Substitutions in an antibody Fv against the ETV6 PNT domain

The starting design is an antibody Fv modelled against helices and loops of the PNT domain of the bovine transcription factor ETV6. Every structure and outcome here is computed, and none was measured.

Target: ALRMEEDSIRLPAHLRLQPMFWSRDDVAQWLKWAENEFSLRPIDSNTFEMNGKALLLLTKEDFRYRSPHSGDVLYELLQHILKQR

Starting design: VH: EVQLLESGGGLVQPGGSLRLSCAASGFTFSSYGMSWVRQAPGKGLEWVSSISGDGSTIYYADSVKGRFTISRDNSKNTLYLQMNSLRAEDTAVYYCARGDDWQPSNGKTMAVWGQGTTVTVSS VL: QAVLTQPASLSASPGASASLTCTLRSGIGVRFKSIYWYQQKPGSPPQYLLRYITDSEKQQGSGVPSRFSGSKDASANAGILLISGLQSEDEADYYCMILHRNGRVFGGGTKLTVL

In silico complex, binder last:
């Protein structure tokens, strides 16, 4: 139990939907959560003004273009979340 | 110039209390999260407590929880650490630290450090 | 089960490079962690050196020479502080730090000796 708390990435309860079902507000909240959780440079909420379906269509290069500093981390984080189902 | 000046250290008996202060200048104090970090003689760094810029979010190390209280007075640009029920293992230099400009309000980086104030807990 | 493990000491020659490791315990992955590095010389407070998440998400502390850099070794589950072109003033204690469960956890520190 302690190991699970230390190792797993835990999204806030309202973001535990599959990313395909995230609203535009959910994506904005995901960005804010990631910024805080992983100590990223500030991410403008306007960087990904889209819902989850649109977010999932973006490539790694799209993430890098939109967010040059955090795009790689955000993309890999999103892939990690999808892998967790 | 950003400056942090700790004060309030001294010699105290076990079970006693002390209040440390950290006077801040050269930046907008209320915009930055702050931390206390201590270092026992000859030992490594140990994080003690952190407080957000507006004071709304506070965290403590397990070793001090229930005995120490962090606070700030943004009108006086001062960070405080109230230390109660002091023990010999609390003997250390206590440093005040400020966050960076990256995420200033939460103080996570500890980018700027004071010179420290020494607390000795001894019979 | 220390959260962060650093070797107690390391020696290297002037002009050489030193690679200081900061290993996260099993169950805490280095992949998404911000690894913070601090230098402390005797009698002085710590000084922030840098933090590293990725090559694009990193920060050099104010006035810190570029010969100090961060990286990660994923296979070792570790953050790395690389100091190239070692100088005698680099002799110091070096601490890593991560954010963990809303707290901050320091490693035990590595004493670097430049011989």
């Amino acid at each position: 139990a302690l190991r699970m708390e230390e190792d797993s990435i835990r999204l806030p309860a309202h973001l535990r939907l599959q990313p395909m079902f995230w609203s535009r507000d959910d994506v904005a909240q995901w960005l804010k959560w990631a910024e805080n959780e992983f100590s990223l440079r500030p991410i403008d909420s306007n960087t990904f003004e889209m819902n989850g379906k649109a977010l999932l269509l973006l490539t790694k290069e799209d993430f890098r273009y939109r967010s040059p500093h955090s795009g790689d981390v955000l993309y890999e984080l999103l892939q990690h979340i999808l892998k967790q189902r | 110039e950003v400056q942090l000046l700790e004060s309030g250290g001294g010699l105290v008996q076990p079970g006693g209390s002390l209040r440390l202060s950290c006077a801040a200048s050269g930046f907008t104090f209320s915009s930055y999260g702050m931390s206390w970090v201590r270092q026992a003689p000859g030992k490594g760094l140990e994080w003690v407590s952190s407080i957000s810029g507006d004071g709304s979010t506070i965290y403590y190390a397990d070793s001090v929880k229930g005995r120490f209280t962090i606070s700030r007075d943004n009108s006086k640009n001062t960070l405080y650490l109230q230390m109660n029920s002091l023990r010999a293992e609390d003997t250390a230099v206590y440093y005040c630290a400020r966050g960076d400009d990256w995420q200033p309000s939460n103080g996570k980086t500890m980018a700027v450090w004071g010179q420290g104030t020494t607390v000795t807990v001894s019979s | 089960q220390a959260v962060l493990t650093q070797p107690a000491s390391l020696s290297a020659s002037p002009g050489a490079s030193a690679s200081l490791t900061c290993t996260l315990r099993s169950g805490i992955g280095v992949r998404f962690k911000s690894i913070y590095w601090y230098q402390q010389k005797p009698g002085s407070p710590p000084q922030y050196l840098l933090r590293y998440i990725t090559d694009s998400e990193k920060q050099q502390g104010s006035g810190v020479p570029s010969r100090f850099s961060g990286s990660k070794d994923a296979s070792a589950n570790a953050g790395i502080l690389l100091i190239s072109g070692l100088q005698s003033e680099d002799e110091a204690d070096y601490y890593c730090m991560i954010l963990h469960r809303n707290g901050r956890v320091f490693g035990g520190g590595t004493k670097l000796t430049v011989l």

Numbering runs sequentially along each chain. Binder residues carry VH or VL, and all others belong to the target.

CDR-H3 lies along the target from E35 to R41, with VH W102 against L40 and R41. In CDR-L1, VL F32 nestles among I9, F38, E76, L77 and H80, while VL R25 and VL R31 form salt bridges with E6 and E76, respectively. CDR-L2 hydrogen-bonds to R41, H69 and S70, and CDR-L3 rests against E6. Each mutant is compared with the parent sequence, the best design up to that point.

1. Which tag fits the prediction for VL K58E: better, worse or tie? Result: Worse, so the parent sequence stays. This CDR-L2 residue hydrogen-bonds to R41 through its backbone, as either lysine or glutamate. The charge reversal brings no salt bridge with R41, and VH W102 loses its packing against that arginine, so the cost may be indirect.

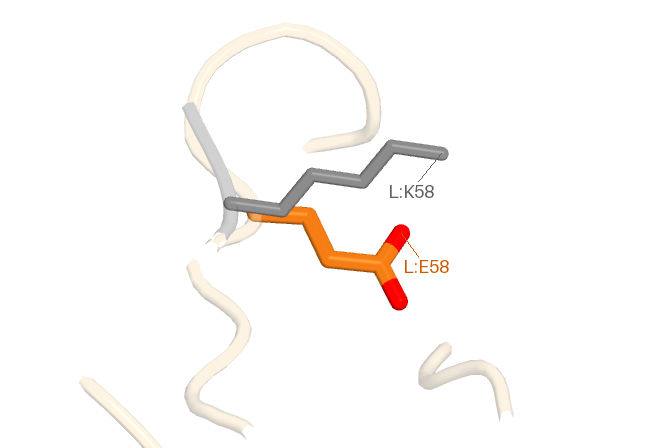
VL K58E, with no target residue near enough to draw; close-ups show old side chains in gray, new ones in orange and target residues in blue. Throughout, dashed lines are the polar contacts of just the one model drawn; only those that persist from model to model count as bonds in the text.

2. Is VH N106D predicted to bind worse than the parent sequence? Result: No, they are comparable, and the parent stays. The CDR-H3 asparagine only grazes N36, and aspartate finds no steady partner. Elsewhere, hydrogen bonds to E35 and S39 give way to others with the backbones of E6 and E76, perhaps an even trade.

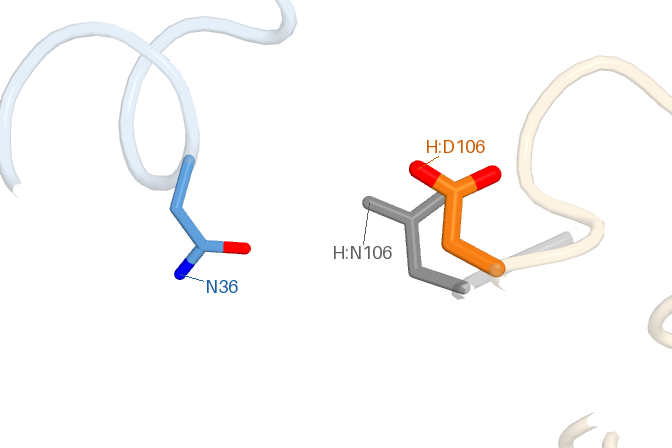
VH N106D beside target N36.

3. What consequence is VH T109S/VL L99N expected to have for binding? Result: Predicted binding becomes slightly stronger, and both substitutions are carried forward. VH 109 in CDR-H3 has no steady target contact in either form, and VL 99 in CDR-L3 merely brushes S39. VH Q103 shifts its hydrogen bond from the backbone of E35 to the side chain, while VL Y36 loses its bond to S39. These contacts do not explain the gain, and neither substitution can be credited alone.

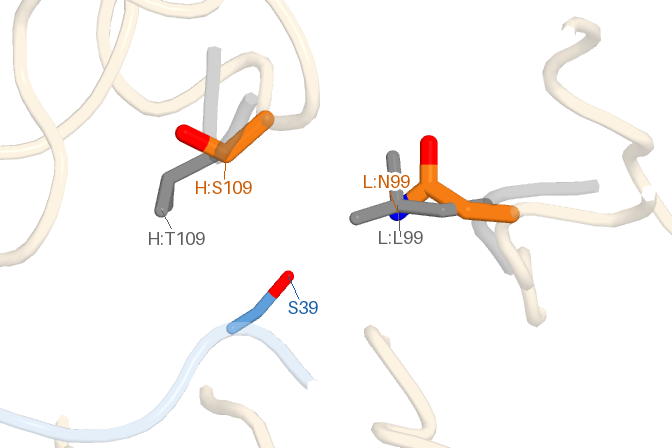
VH T109S/VL L99N with target S39.

4. Is VL T54S better, worse or a tie in the model? Result: Tie, and threonine stays. Both residues offer a hydroxyl and sit just within reach of V73. Threonine's extra methyl group appears to contribute little to CDR-L2 in this parent sequence.

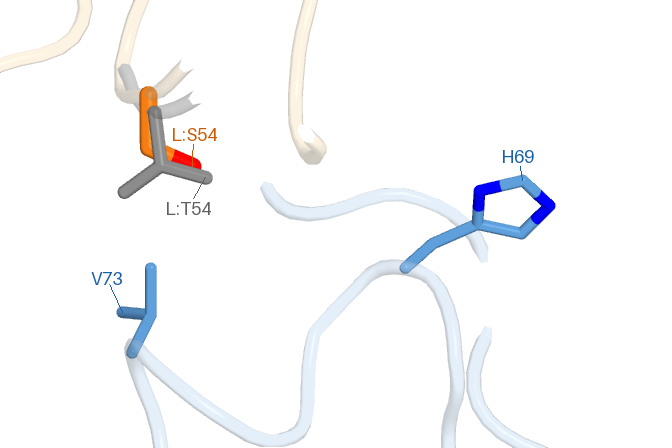
VL T54S near target H69 and V73.

5. Is VH W102E expected to bind worse than the parent sequence? Result: Yes, worse, and it is set aside. Glutamate lies against R41 as tryptophan does and adds a salt bridge, but VH Q103 loses its contacts with the E35 side chain and VH N106 its hydrogen bond to N36. A charge pair may be poor compensation for a broad aromatic surface.

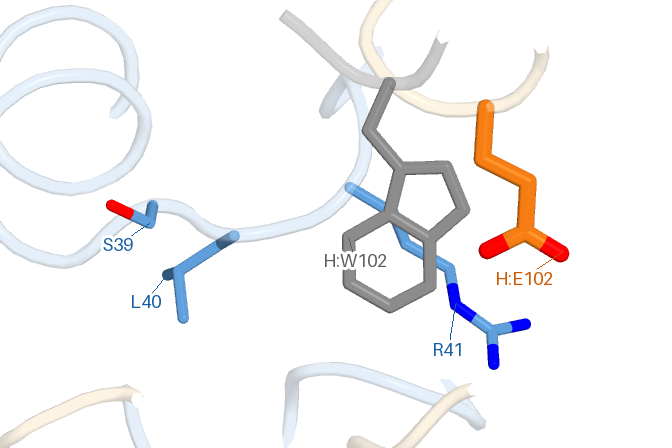
VH W102E with target S39, L40 and R41.

6. What does VH W102Y/VL F32Y do to modelled binding? Result: It becomes far weaker, and neither substitution is kept. VH Y102 gives up the packing against R41 and only skims P42. VL Y32 keeps F38 and E76, reaches L2 and hydrogen-bonds to the E76 backbone, but loses L77 and H80. A hydroxyl may fit poorly in this largely nonpolar patch, though this mutant alone cannot apportion the loss.

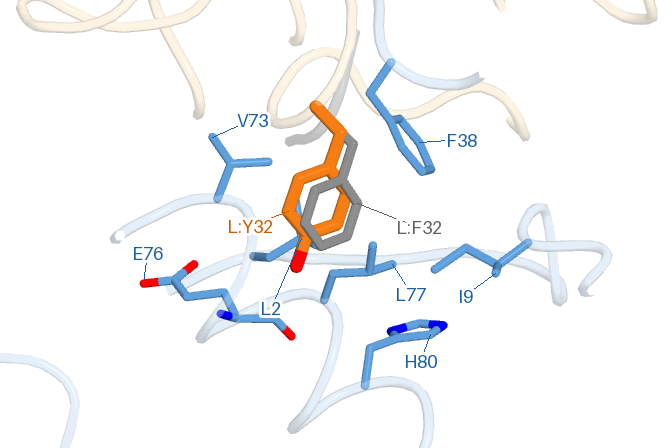
VL F32Y among target L2, I9, F38, V73, E76, L77 and H80.

7. Which tag suits the prediction for VH K108A/VL I28L: better, worse or tie? Result: Worse, and the parent sequence stays. Alanine cannot make the hydrogen bond from VH K108 to the N36 backbone and only brushes S39. In CDR-L1, the differently branched leucine lies against D7 instead of E6. Either change, or both, could be responsible.

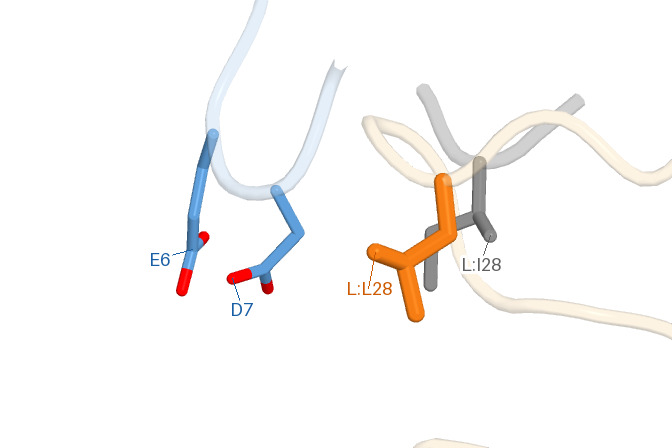
VL I28L beside target E6 and D7.

8. Is VL S56H computed to bind worse than the parent sequence? Result: No, they are about equal, and serine stays. Histidine loses serine's hydrogen bond to the H69 backbone, but still rests against H69 and bonds to it through its own backbone. This CDR-L2 contact may depend more on the main chain than on the side chain.

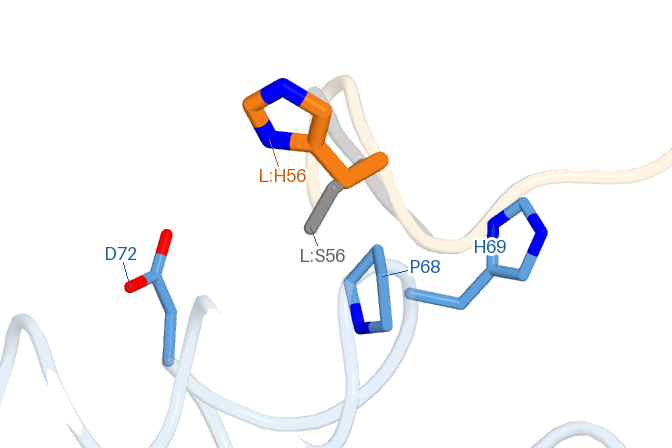
VL S56H with target P68, H69 and D72.

9. How does VL E57L affect predicted binding? Result: It becomes far weaker, so glutamate stays. This CDR-L2 glutamate fits against L40 and S70 and hydrogen-bonds to S70 and the R41 backbone. Leucine's side chain can make neither bond and lies against H69 and V73 instead. The salt bridge from VL R31 to E76 also disappears. The likely cause of the drop is the loss of a polar anchor.

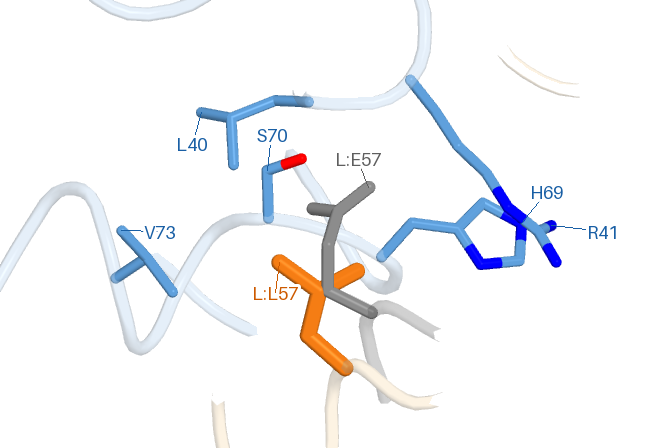
VL E57L with target L40, R41, H69, S70 and V73.

10. Does the model make VL R31N better, worse or a tie? Result: Tie, and the parent sequence stays. The short, neutral asparagine loses the salt bridge with E76 and has no steady contact. That bridge may be worth little, as is common on protein surfaces, or new contacts may offset it, including a salt bridge from VL K33 to D7.

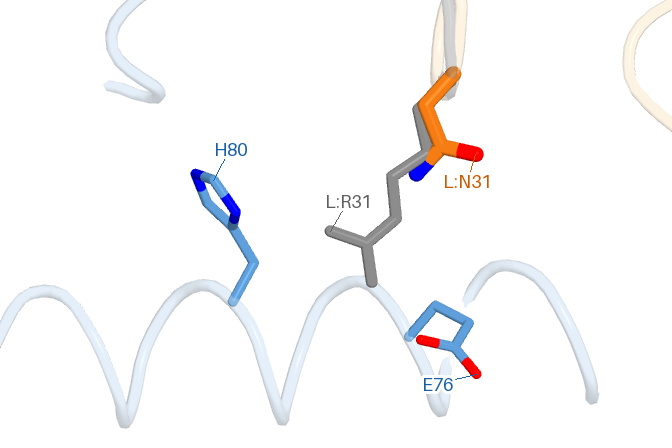
VL R31N near target E76 and H80.

11. Is VL H100R predicted to bind worse than the parent sequence? Result: No, it is slightly better and becomes the new parent. Histidine in CDR-L3 only grazes E6, whereas the longer, positively charged arginine forms salt bridges with E6 and D7. VL K33 also pairs with D7, and VL G27 gains a backbone hydrogen bond with E6. Matching the charge of this acidic loop plausibly helps in this setting.

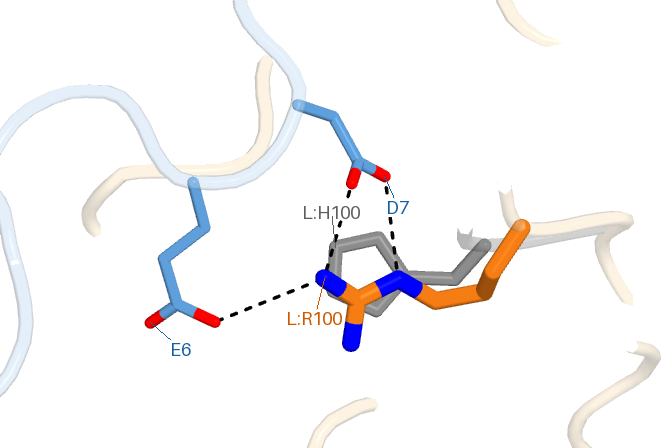
VL H100R beside target E6 and D7.

12. What consequence does VH W102Y alone have for modelled binding? Result: Essentially none, and tryptophan stays. Tyrosine makes only glancing contact with R41 and P42, while VL E57 gains a salt bridge with R41. Another aromatic residue thus seems tolerable here. This points to VL F32Y, or the combination, as the problem in mutant 6, although the parent sequences differ slightly.

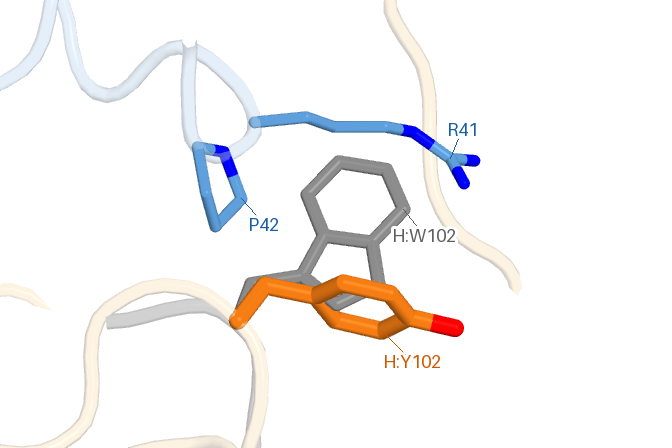
VH W102Y with target R41 and P42.

13. Which tag does the prediction give VL S34M: better, worse or tie? Result: Better, and it is carried forward. The small CDR-L1 serine hardly reaches F38 and S39, while methionine settles against S39. VL I53 and VL T54 now pack against V73 and VL E57 pairs with R41, although VL R51 loses its bond to the S39 backbone. The longer, flexible side chain may fill a gap and help seat CDR-L2.

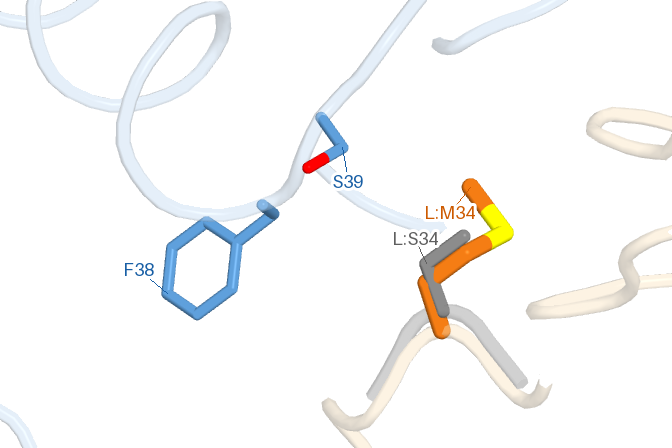
VL S34M beside target F38 and S39.

14. Is VL I53N expected to bind worse than the parent sequence? Result: Yes, far worse, so isoleucine stays. Isoleucine presses against V73, whereas asparagine only skims F38, L40 and V73. Contacts of VL G27 and VL I28 with E6 are lost too. A polar amide probably suits this hydrophobic patch poorly, since it sheds water without gaining a hydrogen-bond partner.

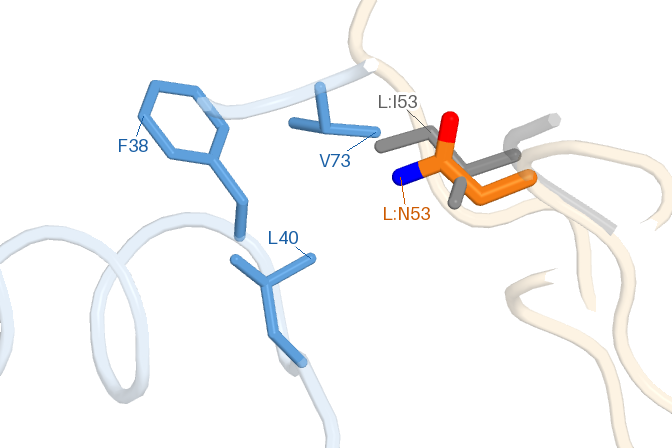
VL I53N among target F38, L40 and V73.

15. What effect does VH N106S have on computed binding? Result: It is about unchanged, and the parent sequence stays. Asparagine only brushes N36 in this parent, and serine has no lasting contact. Together with the aspartate mutant, this suggests that small polar residues are largely interchangeable here.

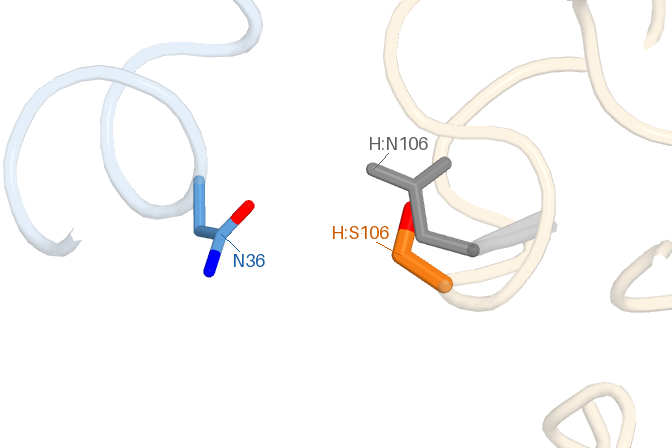
VH N106S beside target N36.

16. Is VL R100H better, worse or a tie in the model? Result: Slightly better, and this reversal of mutant 11 becomes the parent sequence. Histidine rests against E6, giving up arginine's salt bridges with E6 and D7. The contacts do not explain the gain. VL M34 is now present and may alter the preference, but both effects are small, so neither residue is clearly superior in general.

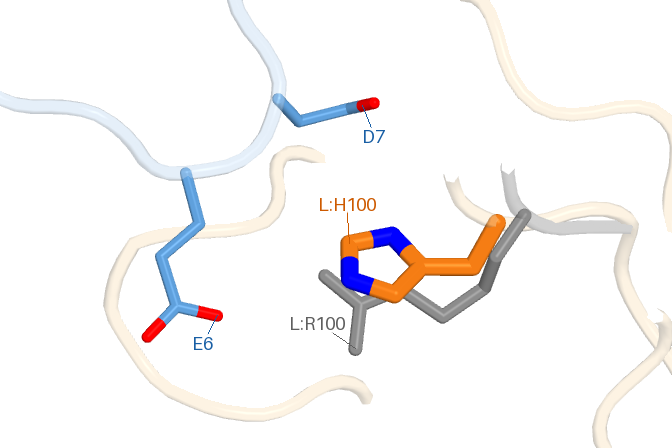
VL R100H beside target E6 and D7.

17. Is VH W102V predicted to bind worse than the parent sequence? Result: Yes, worse, and it is not kept. Tryptophan now spans L40, R41 and P42, while valine reaches only R41. VL F32 also loses contact with I9. Hydrophobic character alone appears insufficient, and the breadth of an aromatic ring may be what matters.

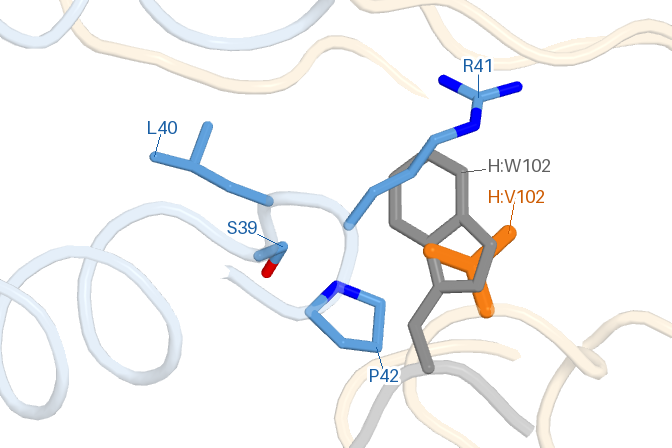
VH W102V with target S39, L40, R41 and P42.

18. What does VH W102Q/VL K33Y do to predicted binding? Result: It becomes far weaker, and the parent sequence stays. Glutamine keeps R41 but loses L40 and P42. In CDR-L1, tyrosine replaces lysine's salt bridge to D7 with a hydrogen bond and packing. CDR-L2 also loses some contact with L40 and V73. Removing the VH ring and removing the VL charge may both cost something, but their shares cannot be separated.

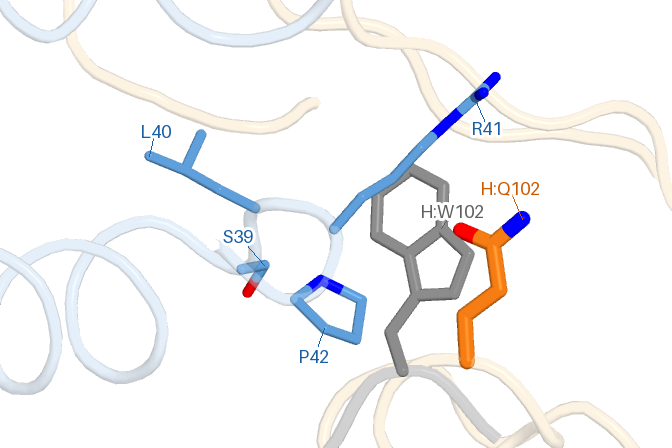
VH W102Q with target S39, L40, R41 and P42.

19. Which tag fits the prediction for VL I53L: better, worse or tie? Result: Slightly worse, and isoleucine stays. Leucine holds V73 but loses L40, and VL T54 also slips from V73. The penalty is much smaller than with asparagine, suggesting that nonpolar character matters most here and that branching refines the fit.

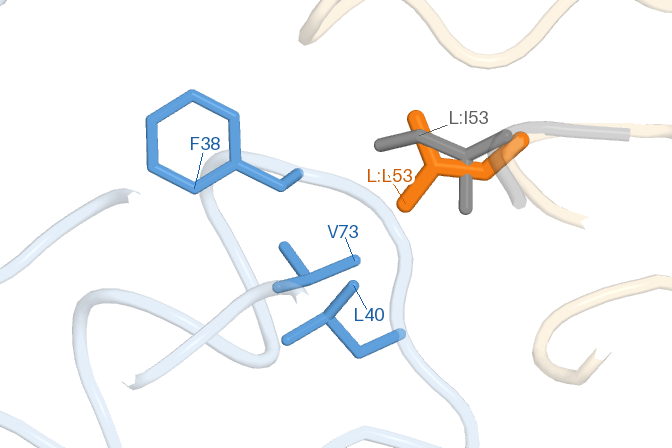
VL I53L among target F38, L40 and V73.

The best design overall is mutant 16: VH: EVQLLESGGGLVQPGGSLRLSCAASGFTFSSYGMSWVRQAPGKGLEWVSSISGDGSTIYYADSVKGRFTISRDNSKNTLYLQMNSLRAEDTAVYYCARGDDWQPSNGKSMAVWGQGTTVTVSS VL: QAVLTQPASLSASPGASASLTCTLRSGIGVRFKMIYWYQQKPGSPPQYLLRYITDSEKQQGSGVPSRFSGSKDASANAGILLISGLQSEDEADYYCMINHRNGRVFGGGTKLTVL

It differs from the start by VH T109S/VL S34M/VL L99N. It is predicted to bind far better than the starting design, and its interface is modelled with confidence.

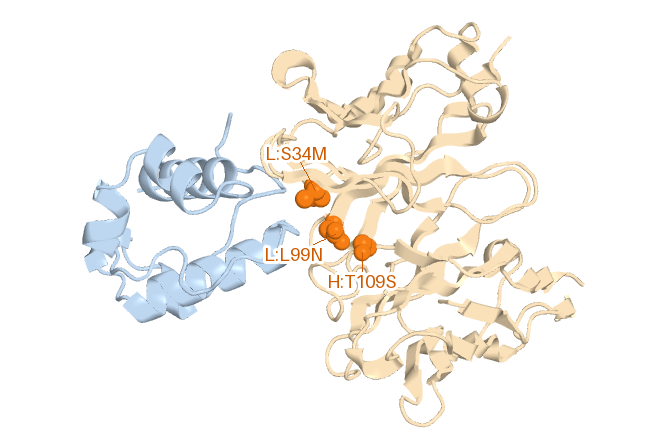
The final complex, with the target in pale blue, the binder in pale orange and side chains that differ from the start as orange spheres.

Against this target, the predictions favor close nonpolar packing supported by well-placed hydrogen bonds. They prefer isoleucine at VL 53 against L40 and V73, and methionine at VL 34 against S39, the clearest single gain. They also favor glutamate at VL 57, bonded to S70 and the R41 backbone, and an aromatic residue at VH 102, where tryptophan covers L40 to P42 and tyrosine does about as well. Phenylalanine appears preferable at VL 32, in the patch around F38 and L77, though that evidence is indirect.

Substitutions to avoid, by these predictions, are a polar residue such as asparagine at VL 53, leucine at VL 57, glutamate at VL 58 and nonaromatic residues at VH 102. VH K108, VL I28 and VL K33 are prudent to keep, but each is tested only in a paired substitution. VH 106, VL 31, VL 54 and VL 56 tolerate the replacements tried, and VL 100 accepts histidine or arginine. An added salt bridge is not by itself a reliable route to stronger predicted binding.